The starting design is a 63-residue minibinder that lays its β-sheet against a PRC-barrel domain-containing protein from Pseudomonadota. All structures and binding outcomes here are computed predictions, not measurements.

Target sequence: MSDMARENHGDLIASDRVEGTTVYNRQGERLGHISNFMVDKRSGQVRYAVLSFGGFLGMGSDHYPLPWSMLNYDTEKGGYVVDLAKDILDQAPRHLPDERPDYDDAYGRSVFHYYGLIYPW

Starting binder sequence: MTFEEYKQEFLDRLDKNNVEAEIDSESDDRVWYDLYQDGEQIGFALLRSDGDLRVFDYDGAAQ

The binder's sheet meets a target helix, where Asp24 and Asp34 pair with target Lys86, and Arg30 and Arg48 with target Asp90. Binder Phe44 and Phe56 cover a hydrophobic patch around target Leu89, while the binder's first helix rests against target loop residues Leu57 and Met59. Each variant mutates the best binder so far, called the template, and is compared with it.

Q: How does N17D+R54Y alter the interaction between binder and target?

A: The predicted interaction is greatly diminished. In the template, binder Asn17 touches target Leu57, and binder Arg54, on the fourth strand, hydrogen-bonds to target Tyr64 and the backbone of Leu89, Asp90 and Ala92. The variant cannot be placed reliably. Tyrosine probably cannot reproduce arginine's spread of hydrogen bonds, although either mutation may contribute.

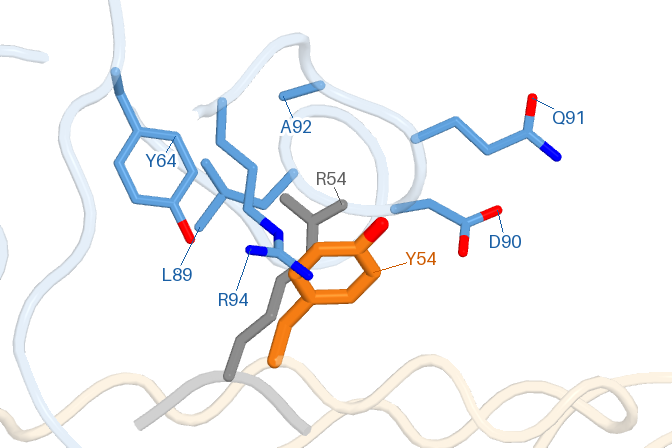
R54Y beside target Tyr64, Leu89, Asp90 and Arg94, with the old side chain gray, the new one orange and target residues blue. Throughout, dashed lines are the polar contacts of just the one model drawn; the text goes by what most predictions agree on, which may be fewer bonds.

Q: Is R48I a gain-of-affinity mutation?

A: No, it reduces predicted affinity. Binder Arg48, on the third strand, forms a salt bridge with target Asp90, and the variant has no dependable pose. Isoleucine offers a carboxylate neither charge nor a side-chain hydrogen bond, which likely explains the loss.

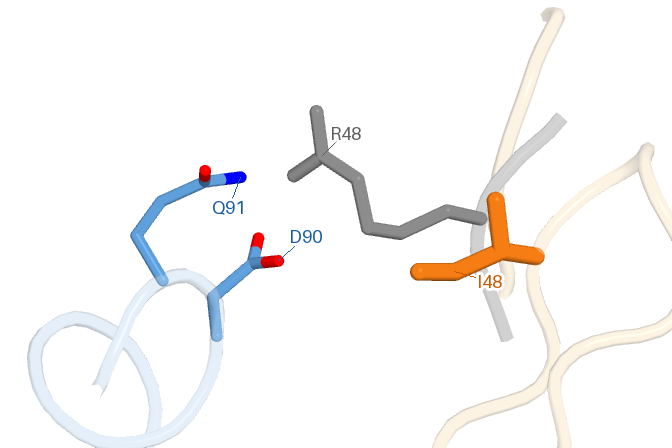
R48I near target Asp90 and Gln91.

Q: Could R48H+L53Y give the binder a tighter hold on the target?

A: No, the modelled hold is looser, and the placement is uncertain. Histidine, shorter and mostly neutral, is probably a poor substitute for binder Arg48 opposite target Asp90. Binder Leu53, on the fourth strand, lies against target Met59 in the template, but the effect of tyrosine there cannot be separated out.

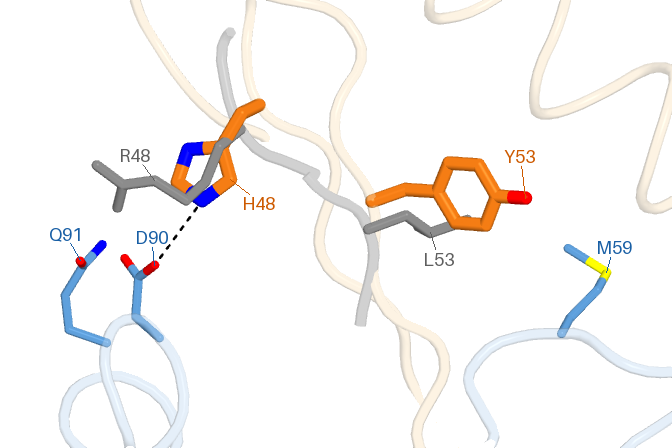
R48H+L53Y with target Met59, Asp90 and Gln91.

Q: What does Y58F do to the interaction?

A: It leaves the predicted interaction about the same, so the template stays. Binder Tyr58, in a loop, both leans on target Glu29 and hydrogen-bonds to it. Phenylalanine keeps the packing without the bond, suggesting that the hydroxyl adds little.

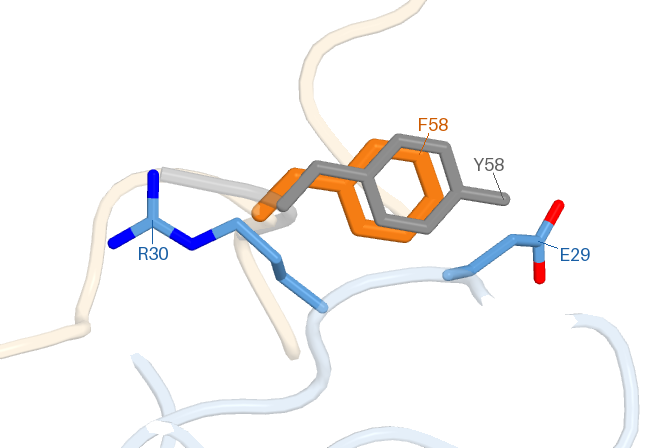
Y58F beside target Glu29 and Arg30.

Q: Does F44H raise affinity?

A: No, predicted affinity falls sharply. Binder Phe44, on the third strand, nestles against target Leu31, Lys86 and Leu89, and with histidine no convincing complex emerges. A smaller, more polar ring seems ill suited to the leucines and the hydrocarbon stem of the lysine.

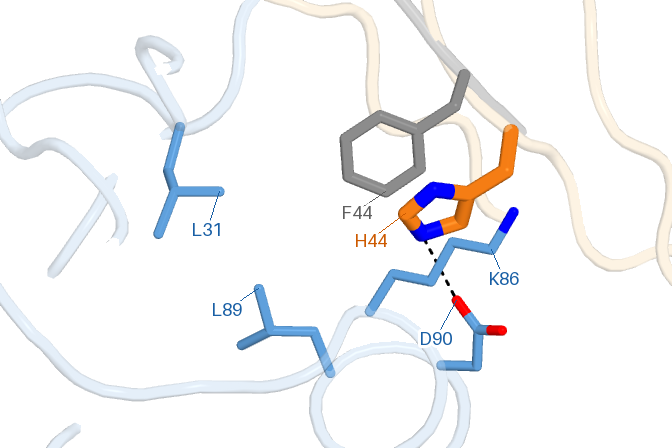
F44H among target Leu31, Lys86, Leu89 and Asp90.

Q: Could L46H+G60Q tighten the binder's hold?

A: No, a looser hold is predicted. In the template, binder Leu46 on the third strand touches target Asp90, and the backbone of binder loop residue Gly60 hydrogen-bonds to target His33. Histidine may disturb the packing, or glutamine may restrict the loop, but the variant gives no trustworthy pose to help decide.

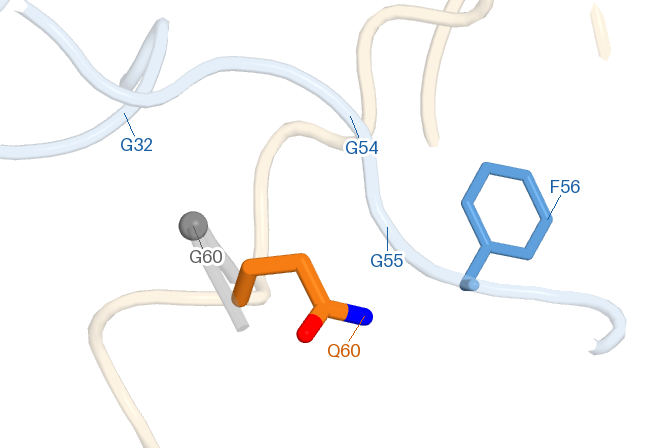
G60Q near target Gly32, Gly54, Gly55 and Phe56.

Q: How does R13Y affect the interaction?

A: The computed interaction is essentially unaltered, and the mutation is not kept. On the binder's first helix, Arg13 rests on target Met59. Tyrosine retains that contact and adds both packing against target Leu57 and a hydrogen bond to its backbone. Binder Asp57 gains contacts with target Gly54 and Phe56, while binder Val55 loses its backbone bond to target Gly54. The changes may offset one another.

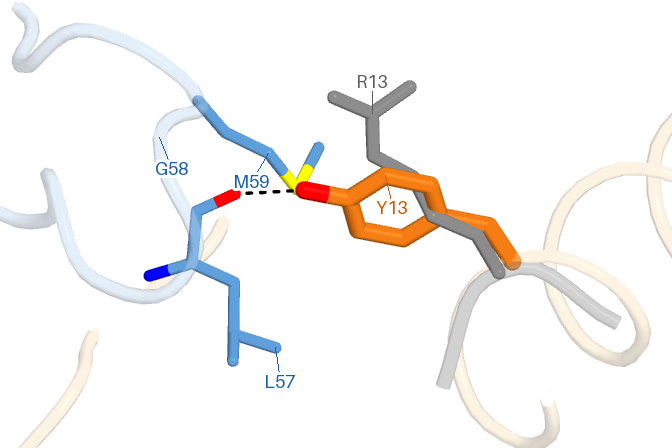
R13Y beside target Leu57, Gly58 and Met59.

Q: Does N17T+D24Q bring a gain in affinity?

A: No, expected affinity drops, and the binder's position becomes unclear. Binder Asn17 touches target Leu57 in the template, and Asp24, on the first strand, forms a salt bridge with target Lys86. Removing that negative charge is a plausible cause, though a β-branched threonine in the helix could also matter.

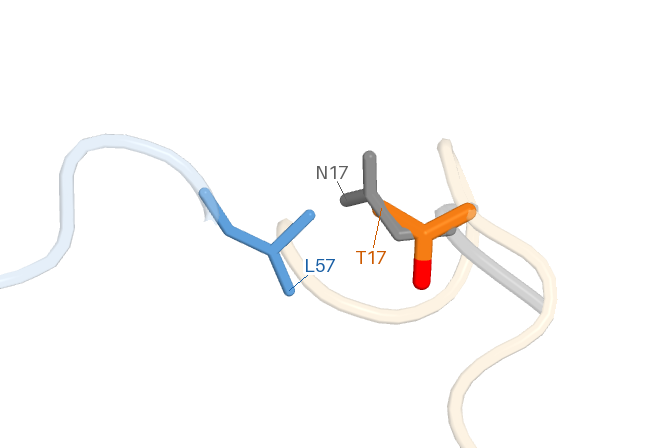
N17T next to target Leu57.

Q: Could A62L give a firmer hold?

A: No, the predicted hold stays similar, and the template is unchanged. Ala62, in the binder's tail, only grazes target His33, and leucine merely brushes target Thr22. The added hydrophobic surface apparently finds little to cover.

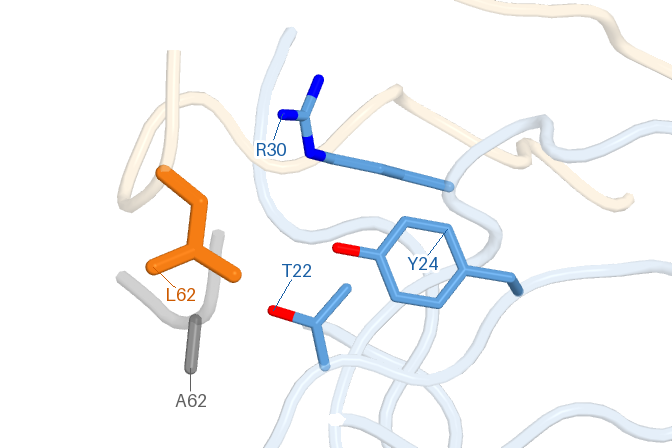
A62L near target Thr22, Tyr24 and Arg30, with the old binder laid onto the new pose.

Q: How does R30N+F56W change the interaction?

A: The modelled interaction is much weaker, with no reliable pose. Binder Arg30, on the second strand, pairs with target Asp90 in the template, and binder Phe56, on the fourth, fits against target Phe53, Tyr64 and Leu89. Asparagine removes the charge and tryptophan may crowd the patch, so either or both could be responsible.

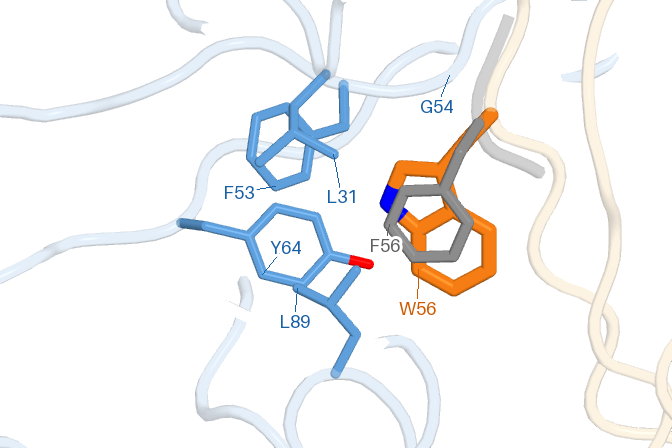
F56W among target Leu31, Phe53, Tyr64 and Leu89.

Q: Is R54S a gain-of-affinity mutation?

A: No, computed affinity declines, and the variant finds no well-defined position. Serine is probably too short to bridge target Tyr64 and the backbone around Leu89 and Asp90 as binder Arg54 does. Those hydrogen bonds seem to outweigh any repulsion from nearby target Arg94.

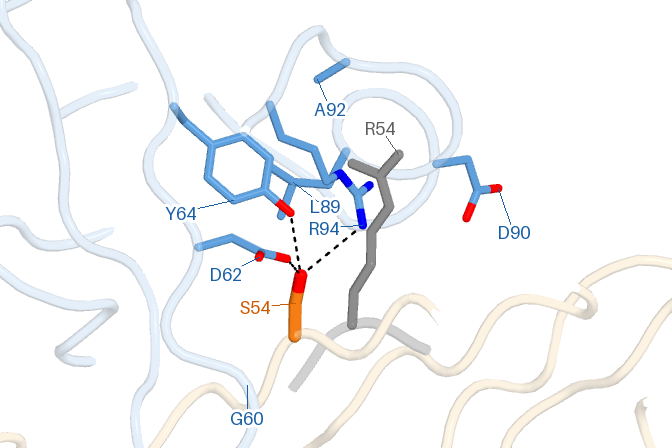
R54S with target Tyr64, Leu89, Asp90, Ala92 and Arg94.

Q: Could R30Q strengthen the hold?

A: No, the predicted hold loosens, leaving the pose in doubt. Glutamine can donate hydrogen bonds but cannot replace the salt bridge from binder Arg30 to target Asp90. As at binder position 48, positive charge appears to matter.

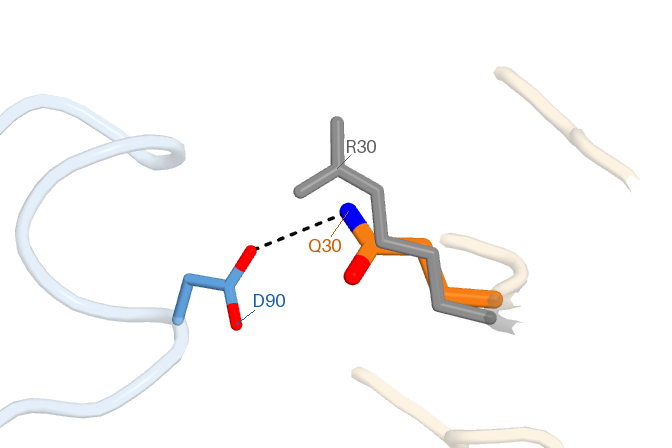
R30Q opposite target Asp90.

Q: How does R30K+D57A alter the interaction?

A: The predicted interaction is enhanced, and this variant becomes the template. Binder Lys30 preserves the salt bridge to target Asp90. On the fourth strand, binder Asp57 hardly reaches the target, whereas alanine sits against target Phe56. Removing a charge beside that ring may help, but neither mutation is tested alone.

Other contacts shift too. Binder Arg13 moves from target Met59 to Leu57, and binder Phe44 from target Leu31 to Phe53. Binder Asp59 gains a backbone hydrogen bond with target Arg30, while binder Asp52 loses its salt bridge to target Arg94.

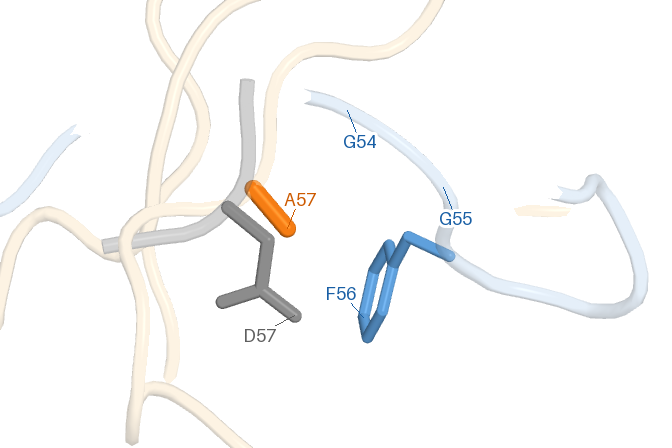
D57A beside target Gly54, Gly55 and Phe56.

Q: Does F56Y improve affinity?

A: No, it lowers predicted affinity. The binder's ring still contacts target Phe53 and Leu89, and its new hydroxyl hydrogen-bonds to target Tyr64. However, binder Arg54 loses its own bond to that tyrosine. The new bond may simply displace a more useful one.

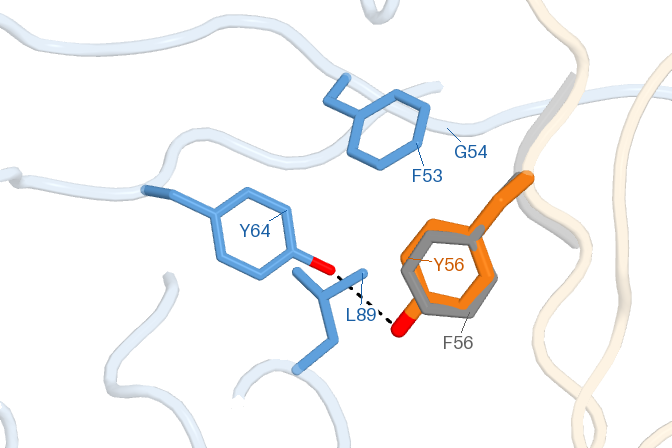
F56Y among target Phe53, Gly54, Tyr64 and Leu89.

Q: Could R54A give the binder a tighter hold?

A: No, the computed hold is looser. Alanine gives up the hydrogen bonds to target Tyr64 and the backbone of Leu89 and Asp90, and binder Phe44 slips off target Phe53. Binder Phe10 and Arg13 gain contact with target Met59, and binder Asp52 pairs again with target Arg94, apparently without making up the loss. Together with serine, this points to a need for arginine's reach and hydrogen-bond donors.

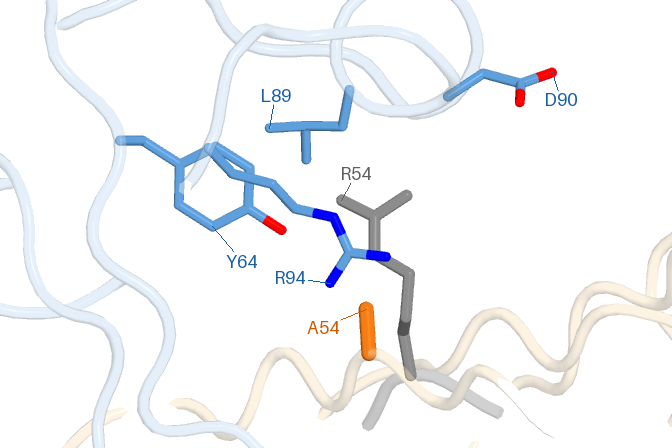
R54A with target Tyr64, Leu89, Asp90 and Arg94.

Q: What does D52E+A62I do to the interaction?

A: The modelled interaction is enhanced, and both mutations join the template. Binder Asp52, on the fourth strand, scarcely reaches target Arg94, whereas the longer glutamate forms a salt bridge. Binder Ile62 lies against target Phe56, as alanine does in the preceding template, but offers more hydrophobic surface. Either change could account for the gain.

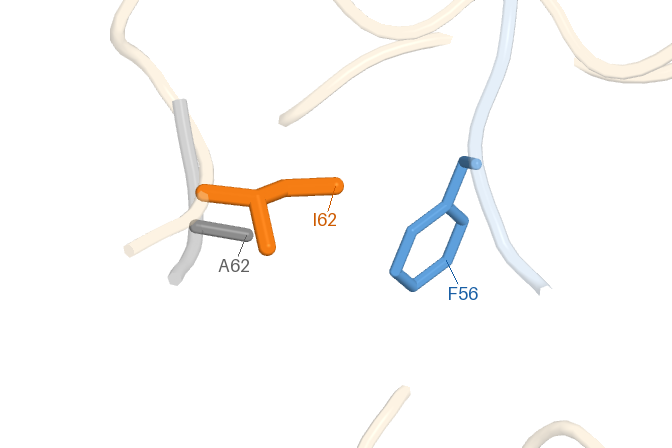
A62I next to target Phe56.

Q: Is R13K a gain-of-affinity mutation?

A: No, predicted affinity is about the same, and arginine stays. Binder Arg13 hydrogen-bonds to the backbone of target Leu57, while lysine packs against that residue instead. Given the earlier tyrosine result, this position seems to accept several ways of meeting the loop.

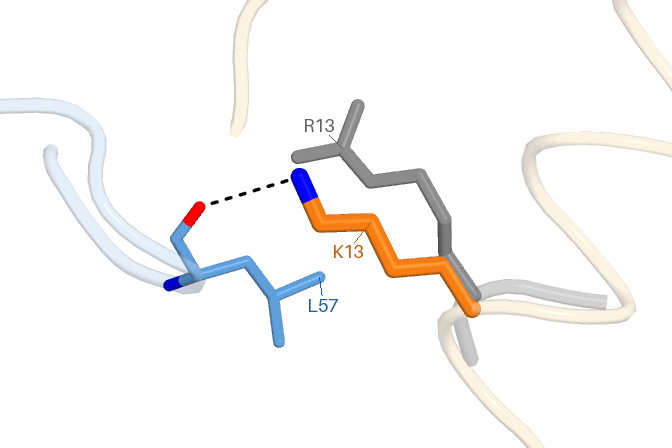
R13K beside target Leu57.

Q: Could F44L tighten the hold?

A: No, a far looser hold is predicted. Binder Phe44 spans target Phe53, Lys86 and Leu89, but leucine reaches only Lys86. New packing of binder Asp24 on target Lys86 and binder Leu46 on target Asp90 does not compensate. Since histidine also fares badly, the site likely needs both the size and the nonpolar character of phenylalanine.

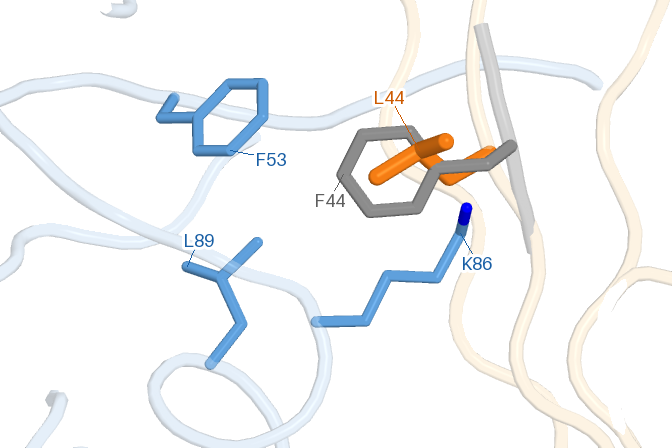
F44L among target Phe53, Lys86 and Leu89.

Q: How does I42V alter the interaction?

A: The predicted interaction is enhanced, and the mutation is kept. Neither side chain at this third-strand position makes lasting contact with the target. Elsewhere, binder Asn17 gains contact with target Phe56, and binder Arg48 loses a hydrogen bond to the backbone of target Asp90. These contacts do not clearly explain the improvement.

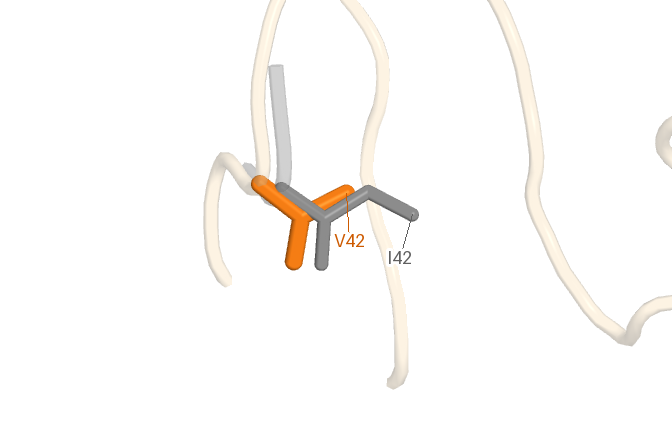
I42V, with no target residue close enough to be drawn.

The best design carries R30K+I42V+D52E+D57A+A62I. It is predicted to bind far better than the starting design, and its interface is modelled with confidence.

Final binder sequence: MTFEEYKQEFLDRLDKNNVEAEIDSESDDKVWYDLYQDGEQVGFALLRSDGELRVFAYDGAIQ

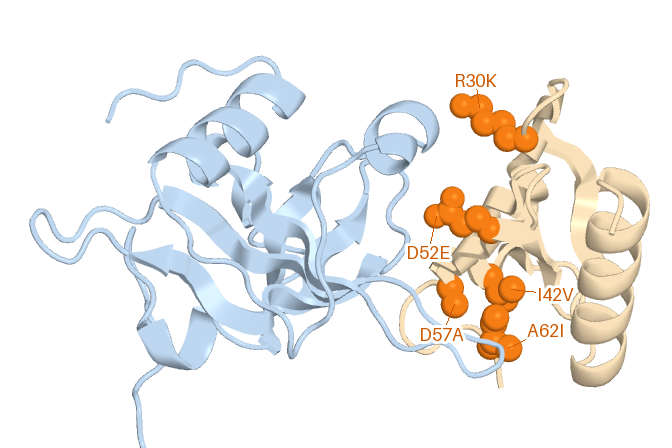
The whole final complex, with the target pale blue, the binder pale orange and side chains that differ from the start as orange spheres.

Against this target, the predictions favor phenylalanines at binder positions 44 and 56 to cover target Phe53 and Leu89, and arginine at 54 to bond with target Tyr64 and the helix backbone. Around these, they favor complementary charges: positive side chains at binder positions 30 and 48 for target Asp90 and, on less direct evidence, acids at 24 and 34 for target Lys86 and glutamate at 52 for target Arg94. Nonpolar residues at binder positions 57 and 62 appear to suit target Phe56, although each arrives alongside another mutation. Valine is favored at binder position 42 for unclear reasons, while 13 and 58 tolerate the replacements tried.

The predictions argue against neutralizing binder position 30 or 48, shortening 54, putting a smaller or more polar side chain at 44, or adding a hydroxyl at 56, even though that hydroxyl makes a new hydrogen bond.